# Design review: a minibinder against a bacterial URI-domain protein

The target was a predicted bacterial endonuclease containing a URI domain. The surface covered by the binder spanned helices, strands and loops, combining several arginines and glutamates with exposed aromatic and small polar side chains.

Target sequence: MSWAVYLIKCADNTFYTGVTTDIERRVNEHNTDDKKGAKYTRARRPVALVWSEEHPNRTKACQREYEIKRWPRAKKVELTGGI

Starting minibinder, 94 residues: SMRMKRLKLMIELLKGIIEQKNKENPDLKKVAKLKKKLSKIKDKKVDKDLEEALKILDKVINGEEYDDDEDISKLIQLYMKVKDIYKEKEAKNQ

All structures and binding effects described here were computed, and none was measured in an experiment.

The binder's fourth helix supplied most of the starting interface. Its acidic beginning faced target Arg25, Arg26 and Arg58, its middle crossed target Cys62 and Glu65, and its later turns lay against target Tyr66. Each variant carried one mutation and was compared with the reference, the best design up to that point.

## The middle of helix 4 and the preceding loop

Predicted affinity for I72E was compromised. Binder Ile72 had rested against target Arg58, and the variant could not be placed reliably on the target. Although glutamate can pair with arginine, the result suggested that nonpolar contact mattered more here.

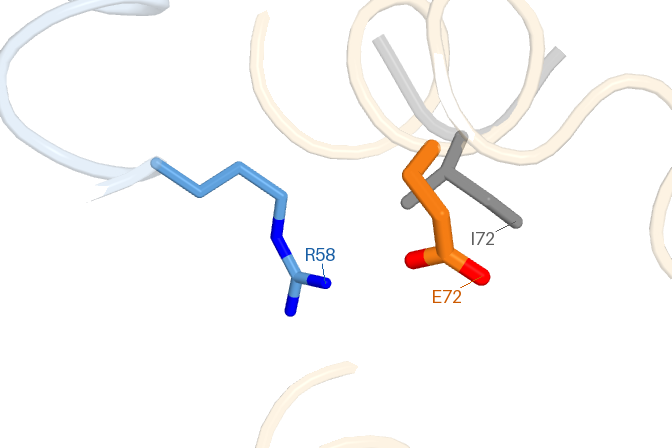
I72E beside target Arg58, with the old side chain in gray, the new one in orange and the target in blue. Dashes in these pictures mark polar contacts in a single prediction; the description keeps to bonds found in a majority of the models.

For predicted binding, S73N was strongly detrimental. Binder Ser73 had hydrogen-bonded to target Glu65, and no dependable complex emerged with asparagine. An amide can also form hydrogen bonds, so its greater size or different geometry may have been the difficulty.

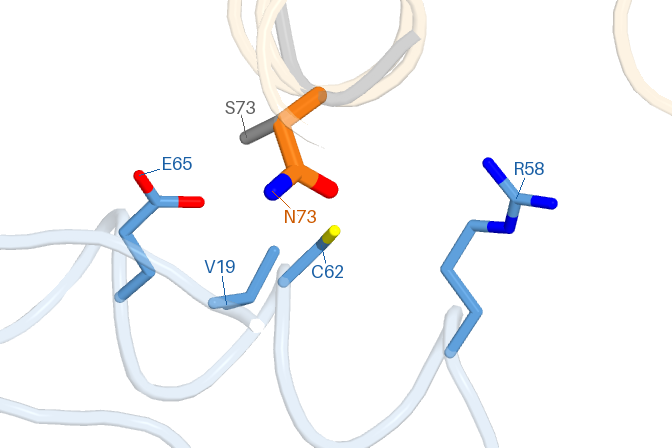
S73N overlaid on the earlier design's pose, with target Val19, Arg58, Cys62 and Glu65.

Introducing E65A was predicted to lower binding. The binder's own Glu65, a loop residue, had only grazed target Lys36, and the alanine variant's placement was uncertain. So marginal a contact did not readily explain the loss.

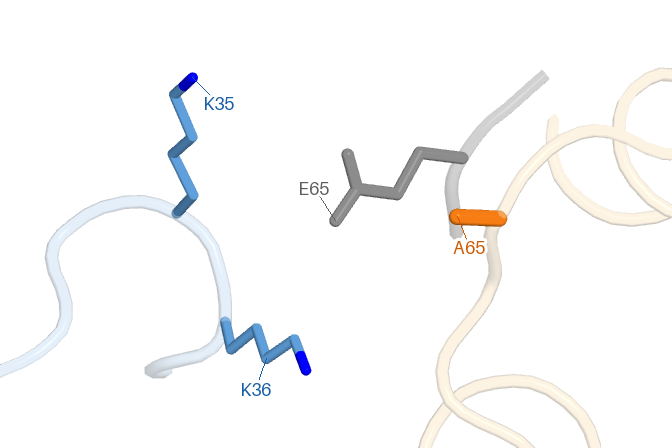
Binder mutation E65A near target Lys35 and Lys36.

## The acidic start of helix 4

With D69E, the modelled complex seemed much more tightly bound, and this variant became the reference. Binder Asp69 had packed against and hydrogen-bonded to target Thr20, forming a salt bridge with target Arg25 despite the nearby target Glu29. Glutamate kept that arrangement and also reached target Trp3 and the backbone of Thr21, probably thanks to its extra methylene.

Elsewhere, binder Asn22 gained a hydrogen bond to target Thr59, and binder Glu70 settled against target Arg26. Binder Asp67 lost its salt bridge to that arginine, and binder Met80 lost contact with target Cys62.

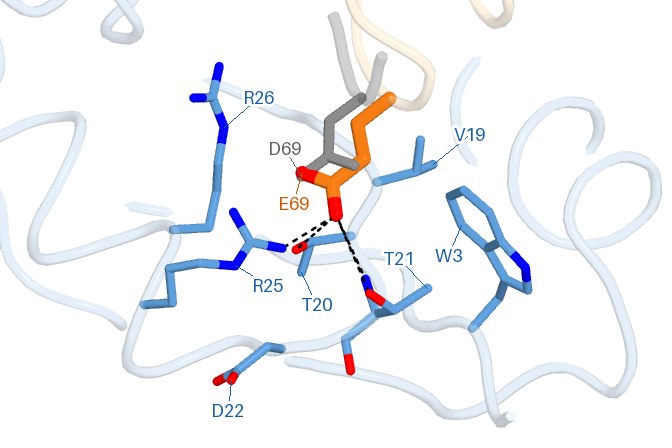
D69E among target Trp3, Thr20, Thr21, Arg25 and Arg26.

Within the binder, E70D left predicted affinity about the same and was not kept. The shorter acid retained the salt bridge with target Arg26 but gave up packing against it, along with a hydrogen bond to target Tyr16. Those lost contacts apparently contributed little.

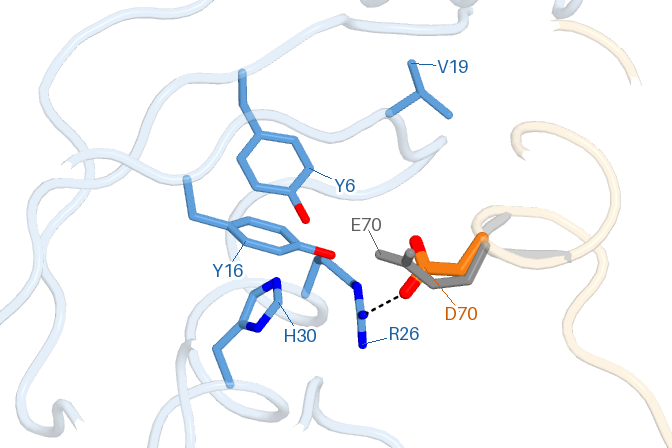
E70D with target Tyr16, Arg26 and their neighbors.

Computed affinity for E69R was severely compromised. Binder Glu69 had engaged target Trp3, Thr20, Thr21 and Arg25, whereas arginine yielded no trustworthy binding geometry. A longer, positive side chain plausibly suited the neighborhood of target Arg25 and Arg26 poorly.

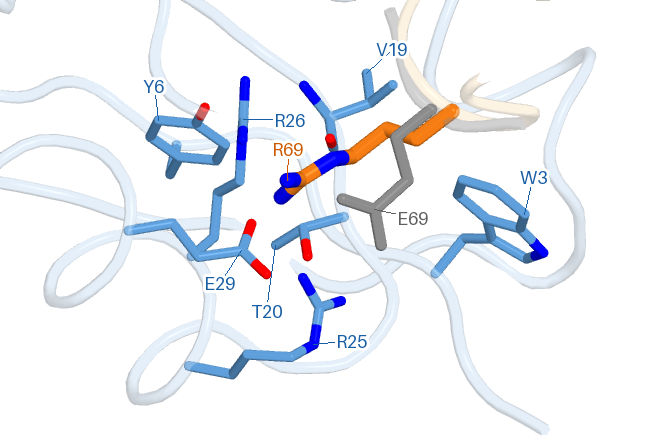
E69R superimposed on the earlier design's pose, with target Trp3, Thr20, Arg25, Arg26 and Glu29.

## The face opposite target Cys62, Glu65 and Tyr66

For modelled binding, M80A was detrimental. Binder Met80, farther along helix 4, had lain against target Gln63 and Tyr66, but alanine reached only the tyrosine. A hydrogen bond gained between binder Gln77 and target Glu65 apparently did not make up for the reduced packing.

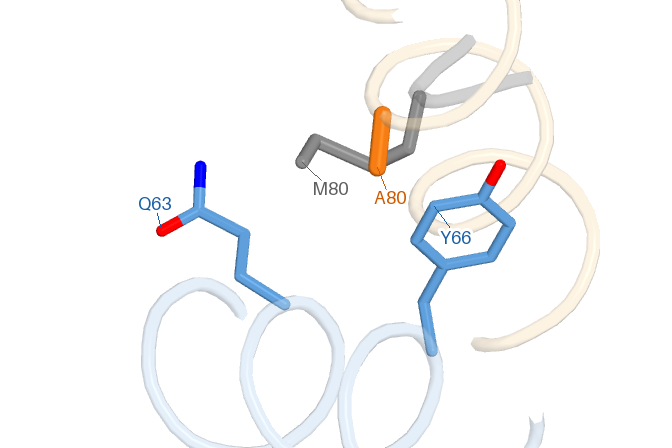
M80A opposite target Gln63 and Tyr66.

Introducing S73Y was expected to lower binding sharply. It put a large ring where the binder's small serine had bonded to target Glu65, and the complex had no well-defined arrangement. Crowding was a likely cause.

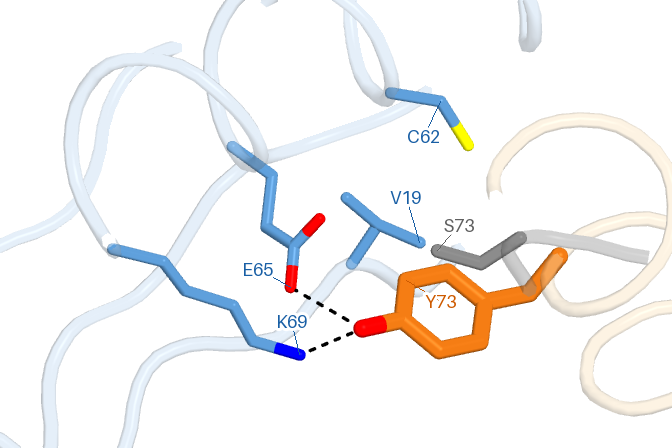
S73Y with target Val19, Cys62, Glu65 and Lys69.

With S73W, the predicted complex seemed far more loosely bound. Tryptophan removed the hydroxyl that had bonded to target Glu65, and the binder could not be positioned with confidence. The bulky indole probably needed more room than this site offered.

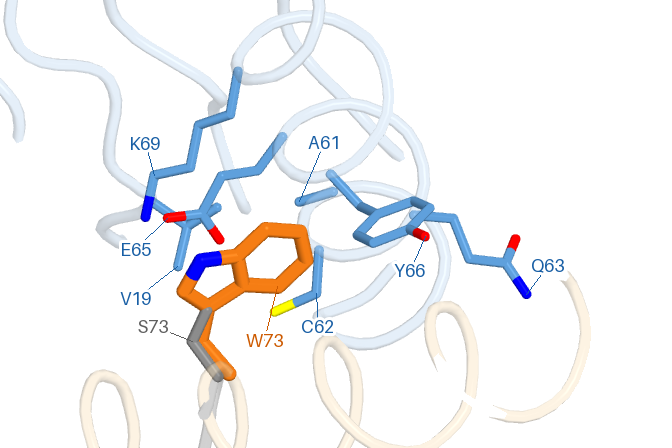
S73W laid onto the earlier design's pose, near target Val19, Cys62, Glu65 and Tyr66.

Within the binder, M80F increased predicted affinity and joined D69E in the reference. Phenylalanine preserved methionine's contacts with target Gln63 and Tyr66 and added target Thr59, suggesting that a broad ring covered this helical surface better. Binder Asp67 also recovered its salt bridge to target Arg26 and binder Gln77 packed against target Glu65, while binder Glu70 stopped packing against target Arg26.

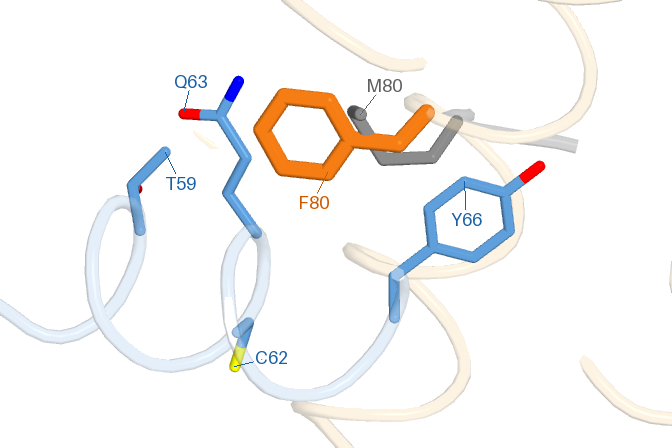
M80F opposite target Thr59, Cys62, Gln63 and Tyr66.

Predicted affinity for S73E was heavily compromised. In place of serine's hydrogen bond, glutamate pressed against target Val19 and Glu65 and formed a salt bridge with target Lys69. Its bulk and the like charge of target Glu65 probably outweighed that pairing. Other contacts shifted too, with binder Asn22 and Phe80 both losing target Thr59.

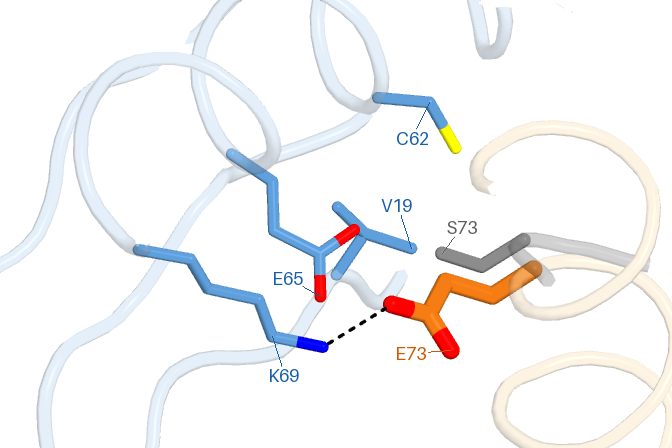
S73E among target Val19, Cys62, Glu65 and Lys69.

## Around target Arg58 and Thr59

For computed binding, I76E was detrimental. Binder Ile76, in the middle of helix 4, had covered target Arg58 and Cys62. Glutamate kept the cysteine contact and hydrogen-bonded to target Thr59 but left the arginine, while binder Phe80 exchanged target Thr59 for Cys62. The polar contact seemed a poor substitute for hydrophobic packing.

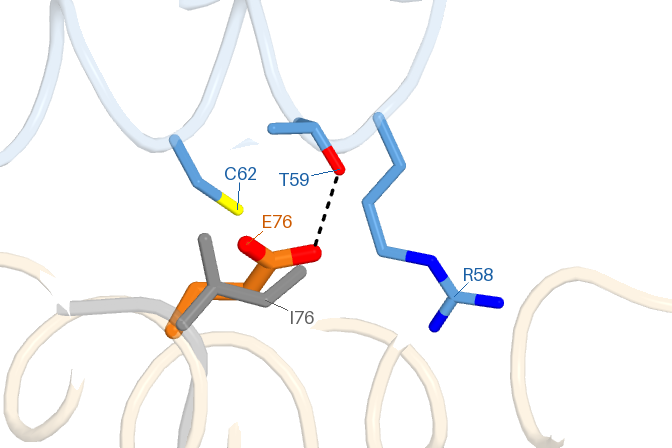
I76E beside target Arg58, Thr59 and Cys62.

Introducing I76K was predicted to weaken binding greatly. No reliable bound arrangement replaced isoleucine's packing against target Arg58 and Cys62. Either charge thus appeared unwelcome, and repulsion from target Arg58 may have made lysine the more costly.

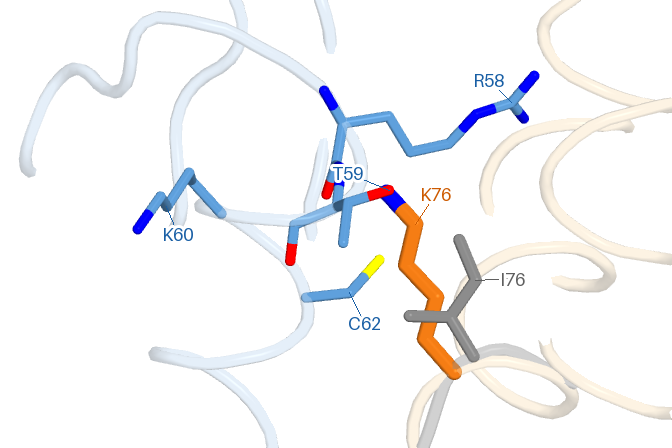
I76K overlaid on the earlier design's pose, with target Arg58, Thr59, Lys60 and Cys62.

With N22K, the modelled complex seemed about as tightly bound, and the reference stayed unchanged. Binder Asn22, on helix 1, had hydrogen-bonded to target Thr59, which lysine merely brushed. Binder Asp67 gained contact with target Lys36, and binder Gln77 lost contact with target Tyr66. The helix 1 hydrogen bond appeared dispensable.

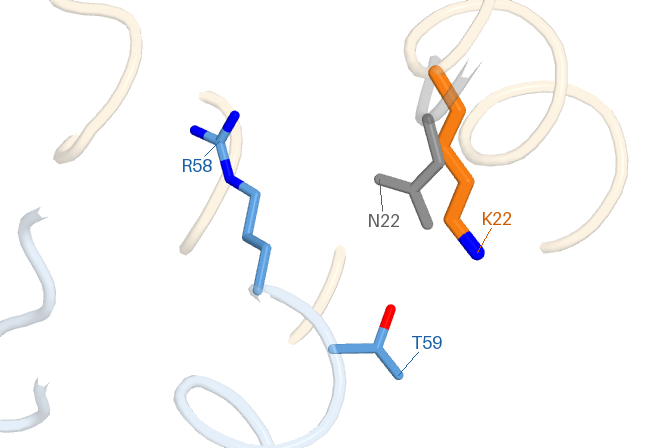
N22K near target Arg58 and Thr59.

## The first half of helix 4

Within the binder, E70S did not appreciably alter predicted affinity and was not carried forward. Serine gave up glutamate's hydrogen bond to target Tyr16 and salt bridge to target Arg26, scarcely reaching the arginine. Binder Glu69 also no longer sat close to the like charge of target Glu29, which may have offset some of the loss.

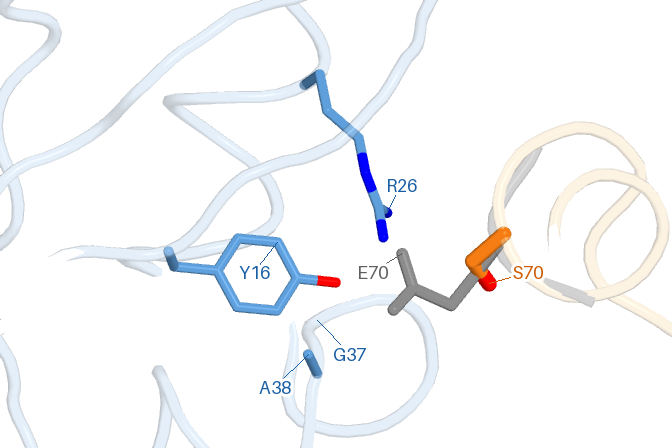
E70S with target Tyr16, Arg26, Gly37 and Ala38.

Computed affinity for L75V was improved, and the mutation entered the reference alongside D69E/M80F. Neither leucine nor valine at this binder position touched the target consistently, and the only contact change was a lost backbone hydrogen bond between binder Asp68 and target Arg58. The contacts did not explain the gain.

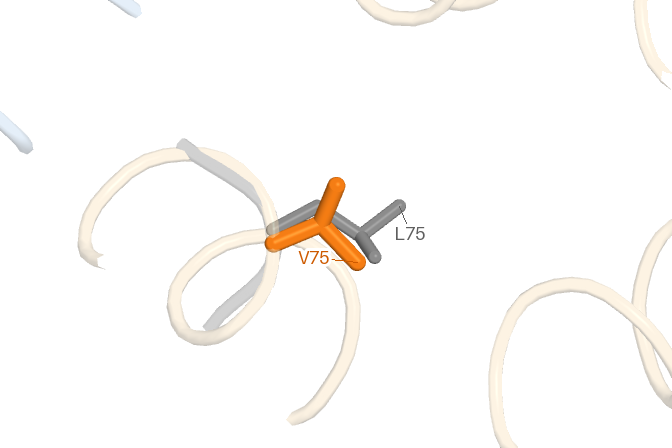
L75V, with no target residue close enough to be drawn.

For predicted binding, E69W was highly detrimental. In the reference, binder Glu69 touched target Trp3, hydrogen-bonded to target Thr20 and Thr21, and paired with target Arg25 and Arg26. Tryptophan left the binding mode unresolved, presumably because a large neutral ring could not sustain that polar network.

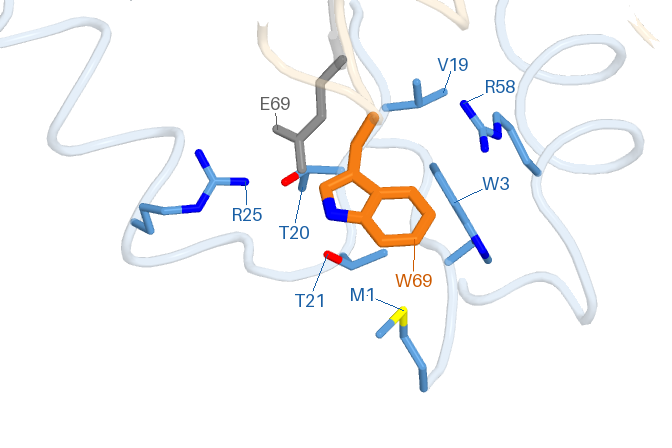
E69W among target Trp3, Thr20, Thr21, Arg25 and Arg58.

Introducing S73R was expected to lower binding. Arginine replaced serine's hydrogen bond to target Glu65 with a salt bridge, bonded to target Tyr16 and the Thr17 backbone, and lay against target Gly18 and Val19. However, it approached the positive target Lys69, and binder Gln77 traded its packing against target Glu65 and Tyr66 for a hydrogen bond to that lysine. Accommodating the long side chain seemingly cost more than its contacts returned.

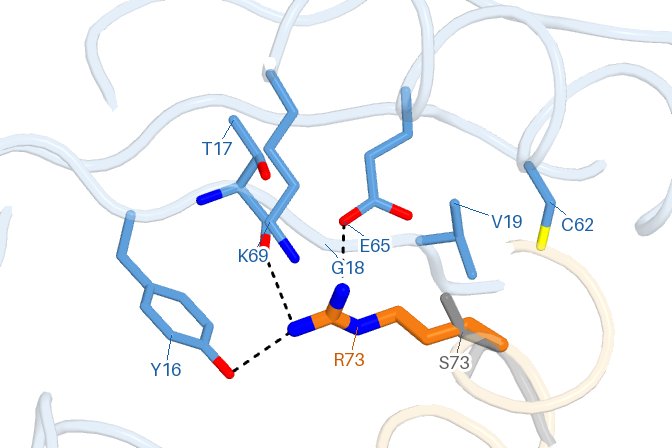
S73R with target Tyr16, Thr17, Gly18, Val19, Glu65 and Lys69.

With S73Y, now made on the D69E/L75V/M80F reference, the modelled complex seemed much more loosely bound. Tyrosine hydrogen-bonded to target Glu65, as serine had, and packed against it and target Cys62. Yet binder Gln77 lost its packing against target Glu65, and binder Phe80 lost target Thr59, suggesting that the ring disturbed the fit farther along the helix.

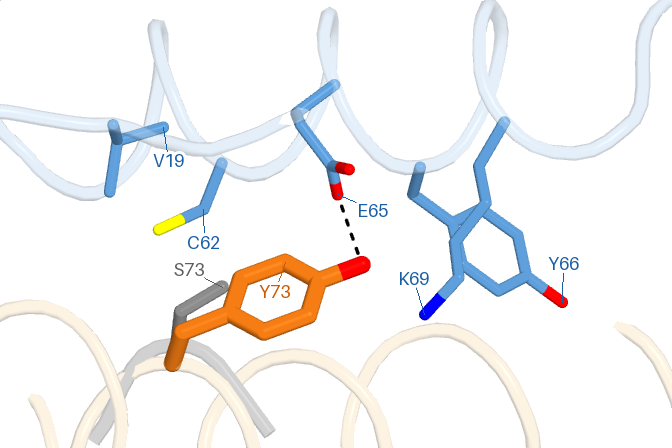
S73Y beside target Val19, Cys62, Glu65, Tyr66 and Lys69.

## The interface as a whole

The best design overall was D69E/L75V/M80F. Its predicted binding was far better than that of the starting design, and its interface was modelled with confidence.

Final sequence: SMRMKRLKLMIELLKGIIEQKNKENPDLKKVAKLKKKLSKIKDKKVDKDLEEALKILDKVINGEEYDDEEDISKVIQLYFKVKDIYKEKEAKNQ

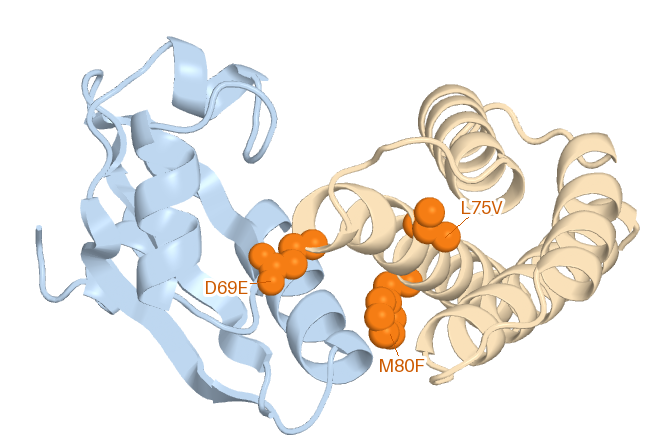
The whole final complex, with the target in pale blue, the binder in pale orange and the side chains that differ from the start as orange spheres.

The predictions favored a helix with an acidic anchor followed by close hydrophobic packing. At binder position 69, glutamate offered both the charge for target Arg25 and Arg26 and the reach for target Trp3, Thr20 and Thr21. Isoleucines at binder positions 72 and 76 suited the patch around target Arg58 and Cys62, and phenylalanine at position 80 suited target Thr59, Gln63 and Tyr66. Between the isoleucines, the small binder Ser73, bonded to target Glu65, outranked every larger residue tried. Valine was preferred to leucine at binder position 75 without steady target contact.

Binder positions 22 and 70 tolerated the substitutions tried. Binder Asp67, Asp68, Gln77, Lys81 and Asp84 contacted the target but were never varied, so their importance remained open. Within the binder, the predictions argued against charge at 76, an acid at 72, alanine at 65 or 80, a positive or bulky aromatic residue at 69, and added bulk at 73, even when it brought a new salt bridge.